# Changing a minibinder against a zinc finger domain protein

The target is a zinc finger CHC2-type domain-containing protein from a Planctomycetota bacterium.

Target sequence: MDYFRRLPLFDIIQTAKDFGVDVEWAISRRKEYLNQRIAELESDQQAVLQAFSGNNELNRFLLLDSIRFLNKEIRKCEMELNYKNAGKSRMTQADIEKAKNYPIENLLQSVRNGKTNCINHEDKRPSMDIRNNFVYCYSCGFHGDAITVYRKLHNVDFVTAVKNLNSF

Starting binder sequence: MLSKKEKKELKKYLKERNKLFIEFLLEKAMEIIKRVAEEGGEGAEEDMKFAKYLLDKAEITAKKNKQ

The two are predicted to dock like this:
């Protein structure tokens, strides 16, 4: 059994040292597992989505829960793969997560019943819906989280938006 | 100007954002379908067409996200 494929990355360095195994090799075994797992989960997600429109209301409800579960599992794998104590970066993954969770309504004007005017196009009636700290404009297709909204409002790059959203 | 590492983080952020968008689209489509089934009324056919559009968009978004 490939022991290191089953260990989270934060455990691997010490365990490899304890066994006298090359640390980079052990990390590569875990990364290989994580990439294989992501591919499997993405394949499962496609199958669930393809089944969605051909099912009844109860089954669609269960399929939505499956999509949510698959998205969470893929995210766990991707976060572990992207965990780096890397060199010079002006932002961390934790900074990105905190910025994504900034309350979108604090960035927007005149939100009423989860709706507001779109920030990407000129509309006469509110066409942008807010749900679970995420926006979607049904008229022009603009969508995103707090980082996306901040970048649109202030015309700044990704790193600047993350930094500024963390400073509130 | 984003560094090579920062561009990689942006690409990964955009893939995750697409997953949240898929959940948004599915939740909204289900809300519409349930409302039409419970209340019916004027615009039910148009509402169901819109729900189908949202479901189709979710499938397209997932395919783009897979590369």
């Amino acid at each position: 059994m490939d022991y290191f494929r089953r260990l989270p990355l934060f455990d691997i360095i010490q365990t490899a040292k304890d066994f006298g195994v090359d640390v980079e090799w052990a990390i590569s075994r875990r990364k290989e597992y994580l990439n294989q797992r992501i591919a499997e989960l993405e394949s499962d997600q496609q199958a669930v989505l393809q089944a969605f429109s051909g099912n009844n209301e109860l089954n669609r409800f269960l399929l939505l829960d499956s999509i949510r579960f698959l998205n969470k599992e893929i995210r766990k794998c991707e976060m572990e793969l992207n965990y780096k104590n890397a060199g010079k970066s002006r932002m961390t993954q934790a900074d990105i997560e905190k910025a994504k969770n900034y309350p979108i309504e604090n960035l927007l004007q005149s939100v009423r019943n989860g709706k507001t005017n779109c920030i990407n196009h000129e509309d006469k009636r509110p066409s942008m819906d807010i749900r679970n700290n995420f926006v979607y404009c049904y008229s022009c297709g603009f969508h995103g989280d707090a980082i996306t909204v901040y970048r649109k409002l202030h015309n700044v790059d990704f790193v600047t938006a993350v930094k500024n959203l963390n400073s509130f | 100007m984003l560094s090579k590492k920062e561009k990689k983080e942006l690409k990964k952020y955009l893939k995750e954002r697409n997953k949240l968008f898929i959940e948004f689209l599915l939740e909204k489509a289900m809300e519409i379908i349930k409302r039409v089934a419970e209340e019916g009324g004027e615009g039910a056919e148009e509402d169901m067409k819109f729900a189908k559009y949202l479901l189709d968009k979710a499938e397209i978004t997932a395919k783009k996200n897979k590369q």

All structures and binding effects here are computed, not measured, and may be mistaken.

## Step 1: Leu26→Lys and Leu54→Ile

Do these binder changes weaken or strengthen binding to the target?

Prediction: They weaken it, so the starting design remains the baseline. Leu26, in the binder's first helix, rests against target Leu49, Phe52, Leu64 and Ile67. Lysine loses that hydrophobic patch, which probably outweighs the contact that Ile54, in the second helix, gains with target Tyr138.

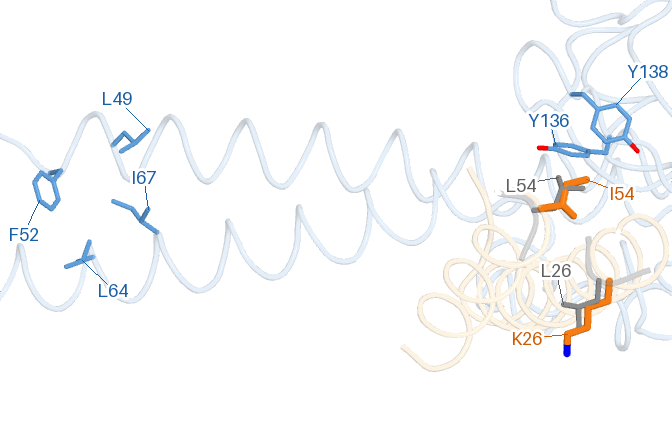
Leu26→Lys and Leu54→Ile, with old side chains gray, new ones orange, and target residues including Phe52, Leu64 and Tyr138 blue. Only one of the repeated predictions is pictured each time, with dashes for its possible hydrogen bonds; the description keeps to bonds found in a majority of the models.

## Step 2: Lys5→Glu and Lys19→Glu

If these first-helix charge reversals were adopted, would they be worth keeping?

Prediction: Yes, binding improves, and both join the baseline. Position 5 lets go of target Ser89, while position 19 keeps target Asn71 but loses Ile74 and a salt bridge to Glu78. The benefit may be indirect, since binder Glu16 and Glu23 gain salt bridges to target Lys100 and Lys72, respectively.

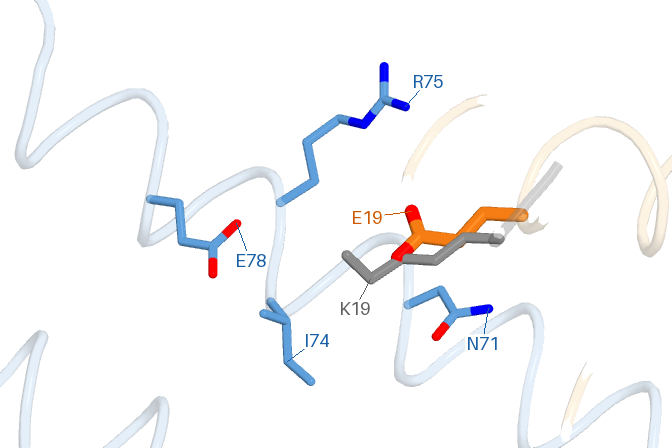
Lys19→Glu beside target Asn71, Ile74, Arg75 and Glu78.

## Step 3: Phe21→Tyr and Glu23→Phe

How would this first-helix pair alter the interaction with the target?

Prediction: It would weaken it greatly. Tyr21 retains target Phe134, Tyr136 and His143, but Phe23 gives up target Arg68 and the salt bridge to Lys72, and the binder shifts. Removing an acid from these basic neighbours is a plausible cause, though neither change is tried alone.

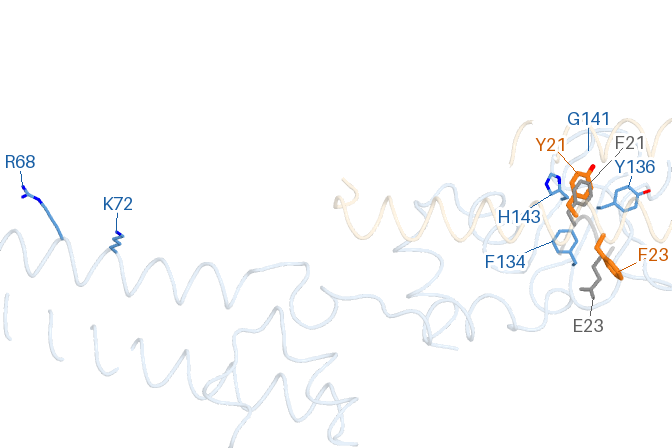
Phe21→Tyr and Glu23→Phe with target Arg68, Lys72, Phe134, Tyr136 and His143.

## Step 4: Arg17→Glu

If Arg17→Glu went into the first helix, would the complex be more or less stable?

Prediction: Much less stable. Like arginine, glutamate touches target Phe134 and Gly144 and hydrogen-bonds to Thr148. However, it brings a negative charge close to target Asp145, so repulsion is the likely explanation.

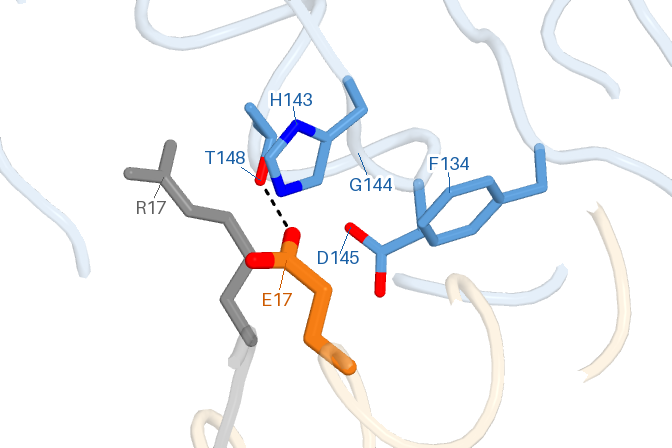
Arg17→Glu among target Phe134, Gly144, Asp145 and Thr148.

## Step 5: Glu19→Gln and Phe24→Ile

Would these count as affinity-maturing changes?

Prediction: No, they sharply erode affinity. In the first helix, Phe24 spreads its ring across target Asp129, Arg131, Phe134 and Tyr136, whereas isoleucine reaches only Phe134. Gln19 loses target Asn71, and the binder moves. The missing ring probably matters most.

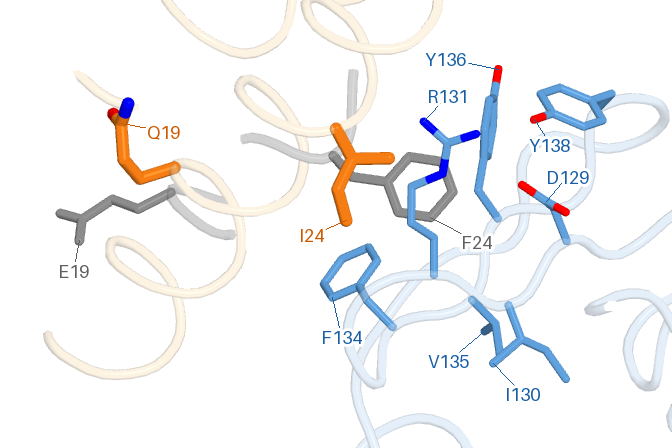
Phe24→Ile and Glu19→Gln with target Asp129, Arg131, Phe134 and Tyr136.

## Step 6: Glu6→Trp and Glu59→Gln

Is binding worse or better with these changes?

Prediction: Far worse. Glu6, early in the first helix, forms a salt bridge with target Arg90, as Glu59 in the second does with target Arg60. Both bridges disappear as the binder repositions. Trp6 finds target Thr92, Ile96 and Phe158, and Gln59 trades target Phe52 for Phe69, but the new packing apparently cannot compensate.

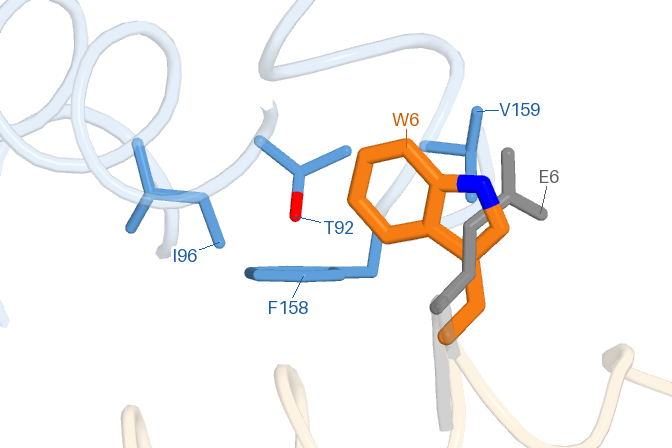
Glu6→Trp near target Thr92, Ile96, Phe158 and Val159, with the old binder laid onto the new pose.

## Step 7: Lys28→Glu and Glu31→Lys

Does swapping these first-helix charges weaken or strengthen binding?

Prediction: It weakens it greatly. In the baseline, target Arg131 lies near the like-charged Lys28 and pairs with Glu31. After the swap, neither position holds a lasting contact and the binder is displaced. The broken salt bridge may cost more than relieving the repulsion gains.

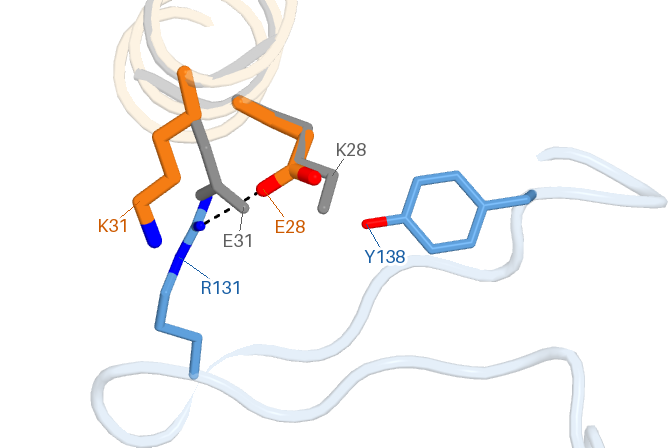
Lys28→Glu and Glu31→Lys near target Arg131 and Tyr138, with the old binder overlaid on the new pose.

## Step 8: Phe24→Ser and Lys63→Glu

Would this pair be worth keeping for binding purposes?

Prediction: No, binding declines steeply. Serine removes the broad ring at position 24, and glutamate replaces a second-helix lysine that leans on target Phe52. The variant cannot be placed reliably, so its contacts are unknown, but the result fits a need for Phe24.

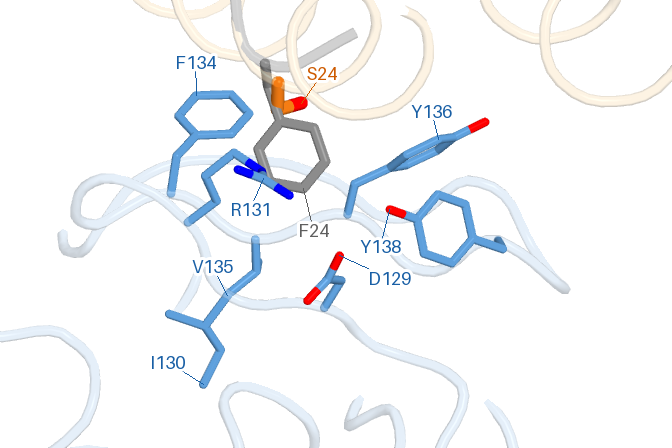
Phe24→Ser, overlaid on the earlier pose, with target Asp129, Arg131, Phe134 and Tyr136.

## Step 9: Tyr13→Arg

How would this first-helix change affect the interaction?

Prediction: It would weaken it severely, leaving no dependable bound arrangement. Tyr13 nestles among target Lys100, Asp145, Ile147 and Phe158 and hydrogen-bonds to Asp145 and Thr148. Flexible, charged arginine presumably cannot stand in for a rigid ring with a polar tip.

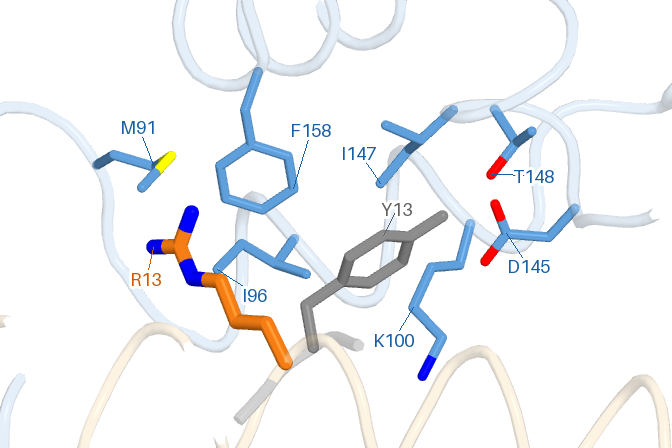
Tyr13→Arg, overlaid on the earlier pose, with target Lys100, Asp145, Ile147, Thr148 and Phe158.

## Step 10: Leu20→Arg

With Leu20→Arg in the first helix, would the complex be more or less stable?

Prediction: More stable, and Arg20 enters the baseline. It preserves leucine's contact with target Phe134 and adds hydrogen bonds to the backbone of target Arg131 and Asn132. Arginine seems to suit this site because its long stem packs while its tip reaches backbone oxygens.

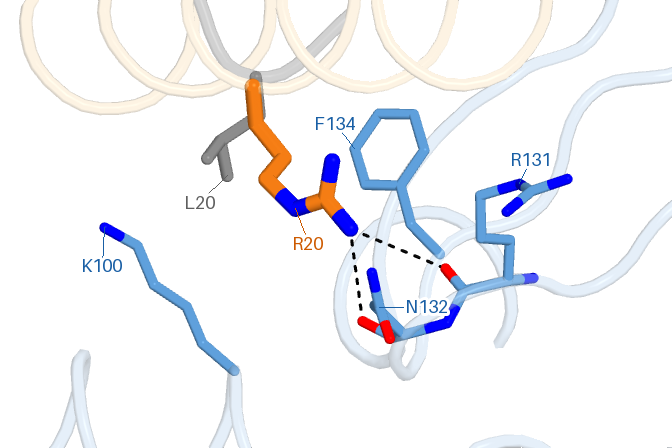
Leu20→Arg beside target Arg131, Asn132 and Phe134.

## Step 11: Leu10→Phe and Asp56→Leu

Would these changes mature affinity?

Prediction: No, affinity stays about flat, and neither is kept. In the first helix, Phe10 retains target Phe158 and adds Arg151. In the second, Leu56 forfeits aspartate's salt bridge to target Arg60. Binder Glu19 and Leu26 also lose contacts, so gains and losses may cancel.

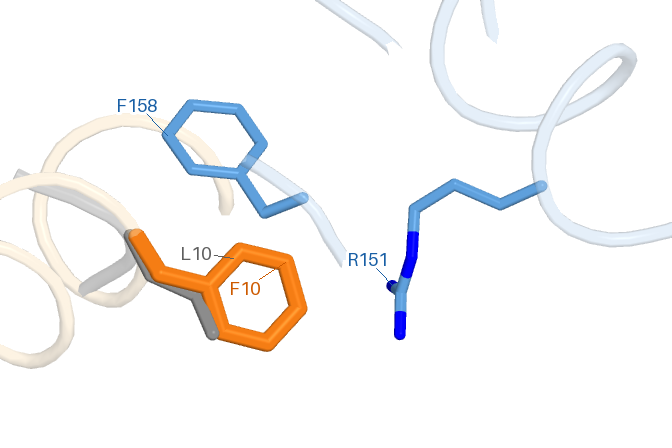
Leu10→Phe beside target Arg151 and Phe158.

## Step 12: Leu25→Val

Is binding worse or better with Leu25→Val?

Prediction: Neither; it is essentially unchanged, and the baseline keeps leucine. Either side chain reaches target Tyr136 from the first helix, suggesting that a smaller hydrophobic group suffices, even though binder Leu26 and Lys63 lose some packing.

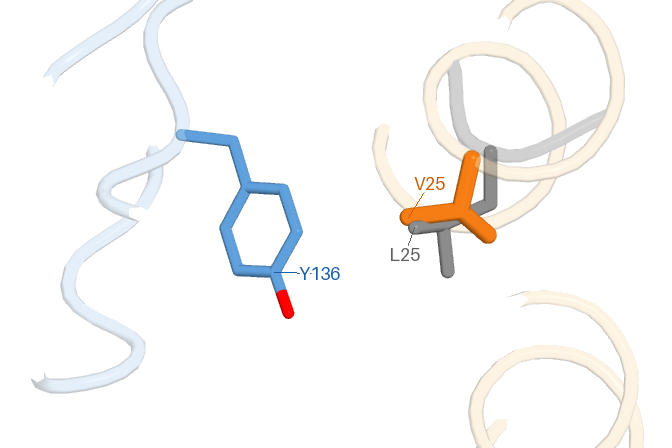
Leu25→Val beside target Tyr136.

## Step 13: Phe50→Tyr

Does this second-helix change weaken or strengthen binding?

Prediction: It weakens it. Phe50 sits against target Tyr138, whereas tyrosine only grazes Tyr136 and Tyr138. Binder Leu54 and Leu55 also lose their hold on target Tyr138 and Leu64, respectively. The added hydroxyl may unsettle the packing along this helix, despite new contacts elsewhere.

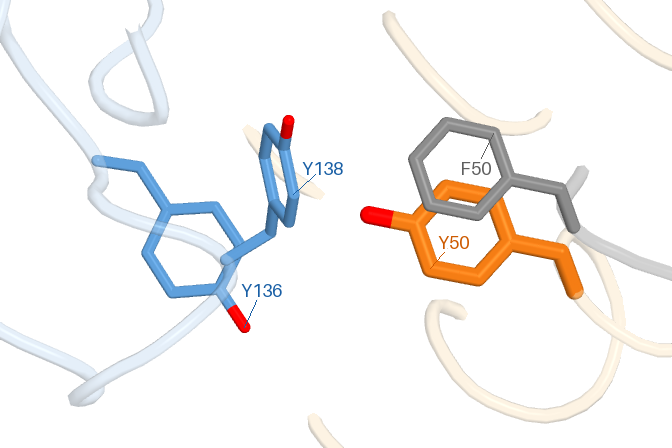
Phe50→Tyr beside target Tyr136 and Tyr138.

## Step 14: Leu2→Ile and Glu19→Val

If these changes were adopted, would they be worth keeping?

Prediction: Not especially; binding barely moves, and the baseline stands. In the binder's opening loop, Ile2 loses target Asp157 and Val159. Val19 still touches target Asn71 but lacks the salt bridge that Glu19 now makes with target Arg75. New packing by binder Ile22 and Glu23 may offset the losses.

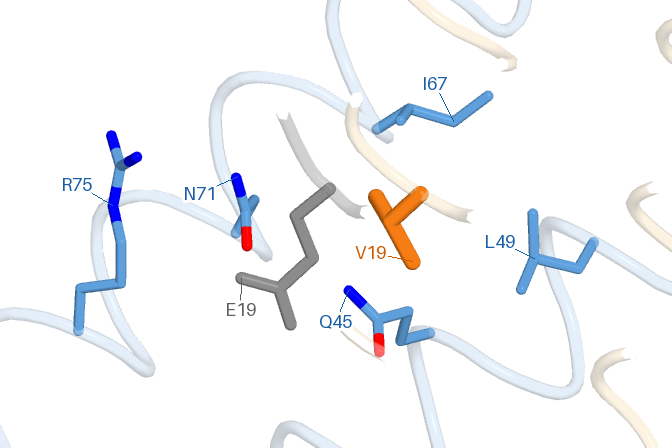
Glu19→Val with target Ile67, Asn71 and Arg75.

## Step 15: Glu9→Leu and Lys15→Ser

How would these first-helix changes affect the interaction?

Prediction: They would strengthen it, and both join the baseline. Glu9 only brushes target Met91, Gln93 and Ile96, while leucine settles against them. Ser15 replaces a positive charge near target Arg75 with a hydrogen bond to it. Binder Ser3 and Glu6 also gain hydrogen bonds to the target backbone, although Leu2 loses its contacts. Either change could account for the improvement.

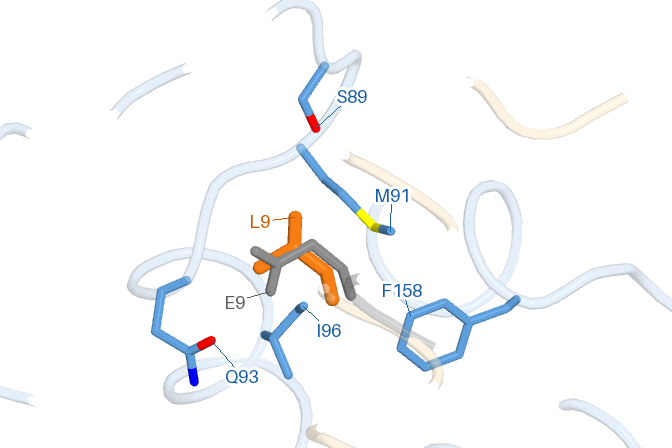
Glu9→Leu among target Met91, Gln93, Ile96 and Phe158.

## Step 16: Tyr13→Leu and Lys28→Trp

If this pair went into the binder, would the complex be more or less stable?

Prediction: Far less stable, with no trustworthy placement of the binder. Leucine cannot make tyrosine's hydrogen bonds to target Asp145 and Thr148, and tryptophan puts bulk where Lys28 approaches target Arg131. Step 9 points to the loss of Tyr13, though Trp28 may contribute.

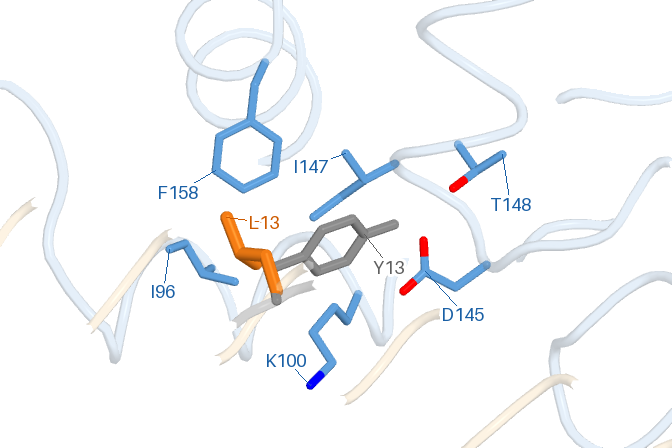
Tyr13→Leu, overlaid on the earlier pose, with target Asp145, Ile147, Thr148 and Phe158.

## The resulting design

The best design carries Lys5→Glu, Glu9→Leu, Lys15→Ser, Lys19→Glu and Leu20→Arg. It is predicted to bind far better than the start, with a confidently modelled interface.

Final binder sequence: MLSKEEKKLLKKYLSERNERFIEFLLEKAMEIIKRVAEEGGEGAEEDMKFAKYLLDKAEITAKKNKQ

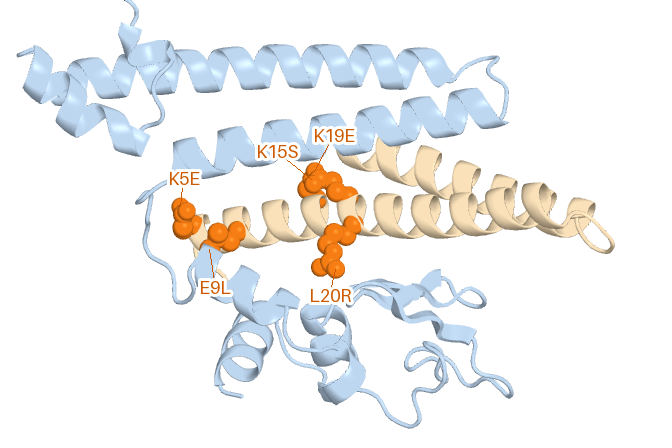
The final complex, with the target pale blue, the binder pale orange, and side chains that differ from the start as orange spheres.

## What this target wants from a binder

The predictions favor a first helix anchored by Tyr13, whose ring packs while its hydroxyl bonds to target Asp145 and Thr148. They prefer arginine to glutamate at binder position 17, near that same aspartate, and arginine to leucine at 20, within reach of the target backbone. In the second helix, phenylalanine at 50 suits target Tyr138 better than tyrosine does.

Paired changes suggest further preferences, with less certainty. These are a broad ring at binder position 24, hydrophobic side chains at 9 and 26, a small polar one at 15, and acids at 6, 23, 31 and 59 facing the target's basic residues. Binder positions 10, 19 and 25 appear more tolerant.

The predictions argue against replacing Tyr13 or shrinking Phe24, putting a charge into the hydrophobic patch around target Leu64, placing an acid beside target Asp145, and giving up the binder's salt bridges to target Arg90 and Arg131.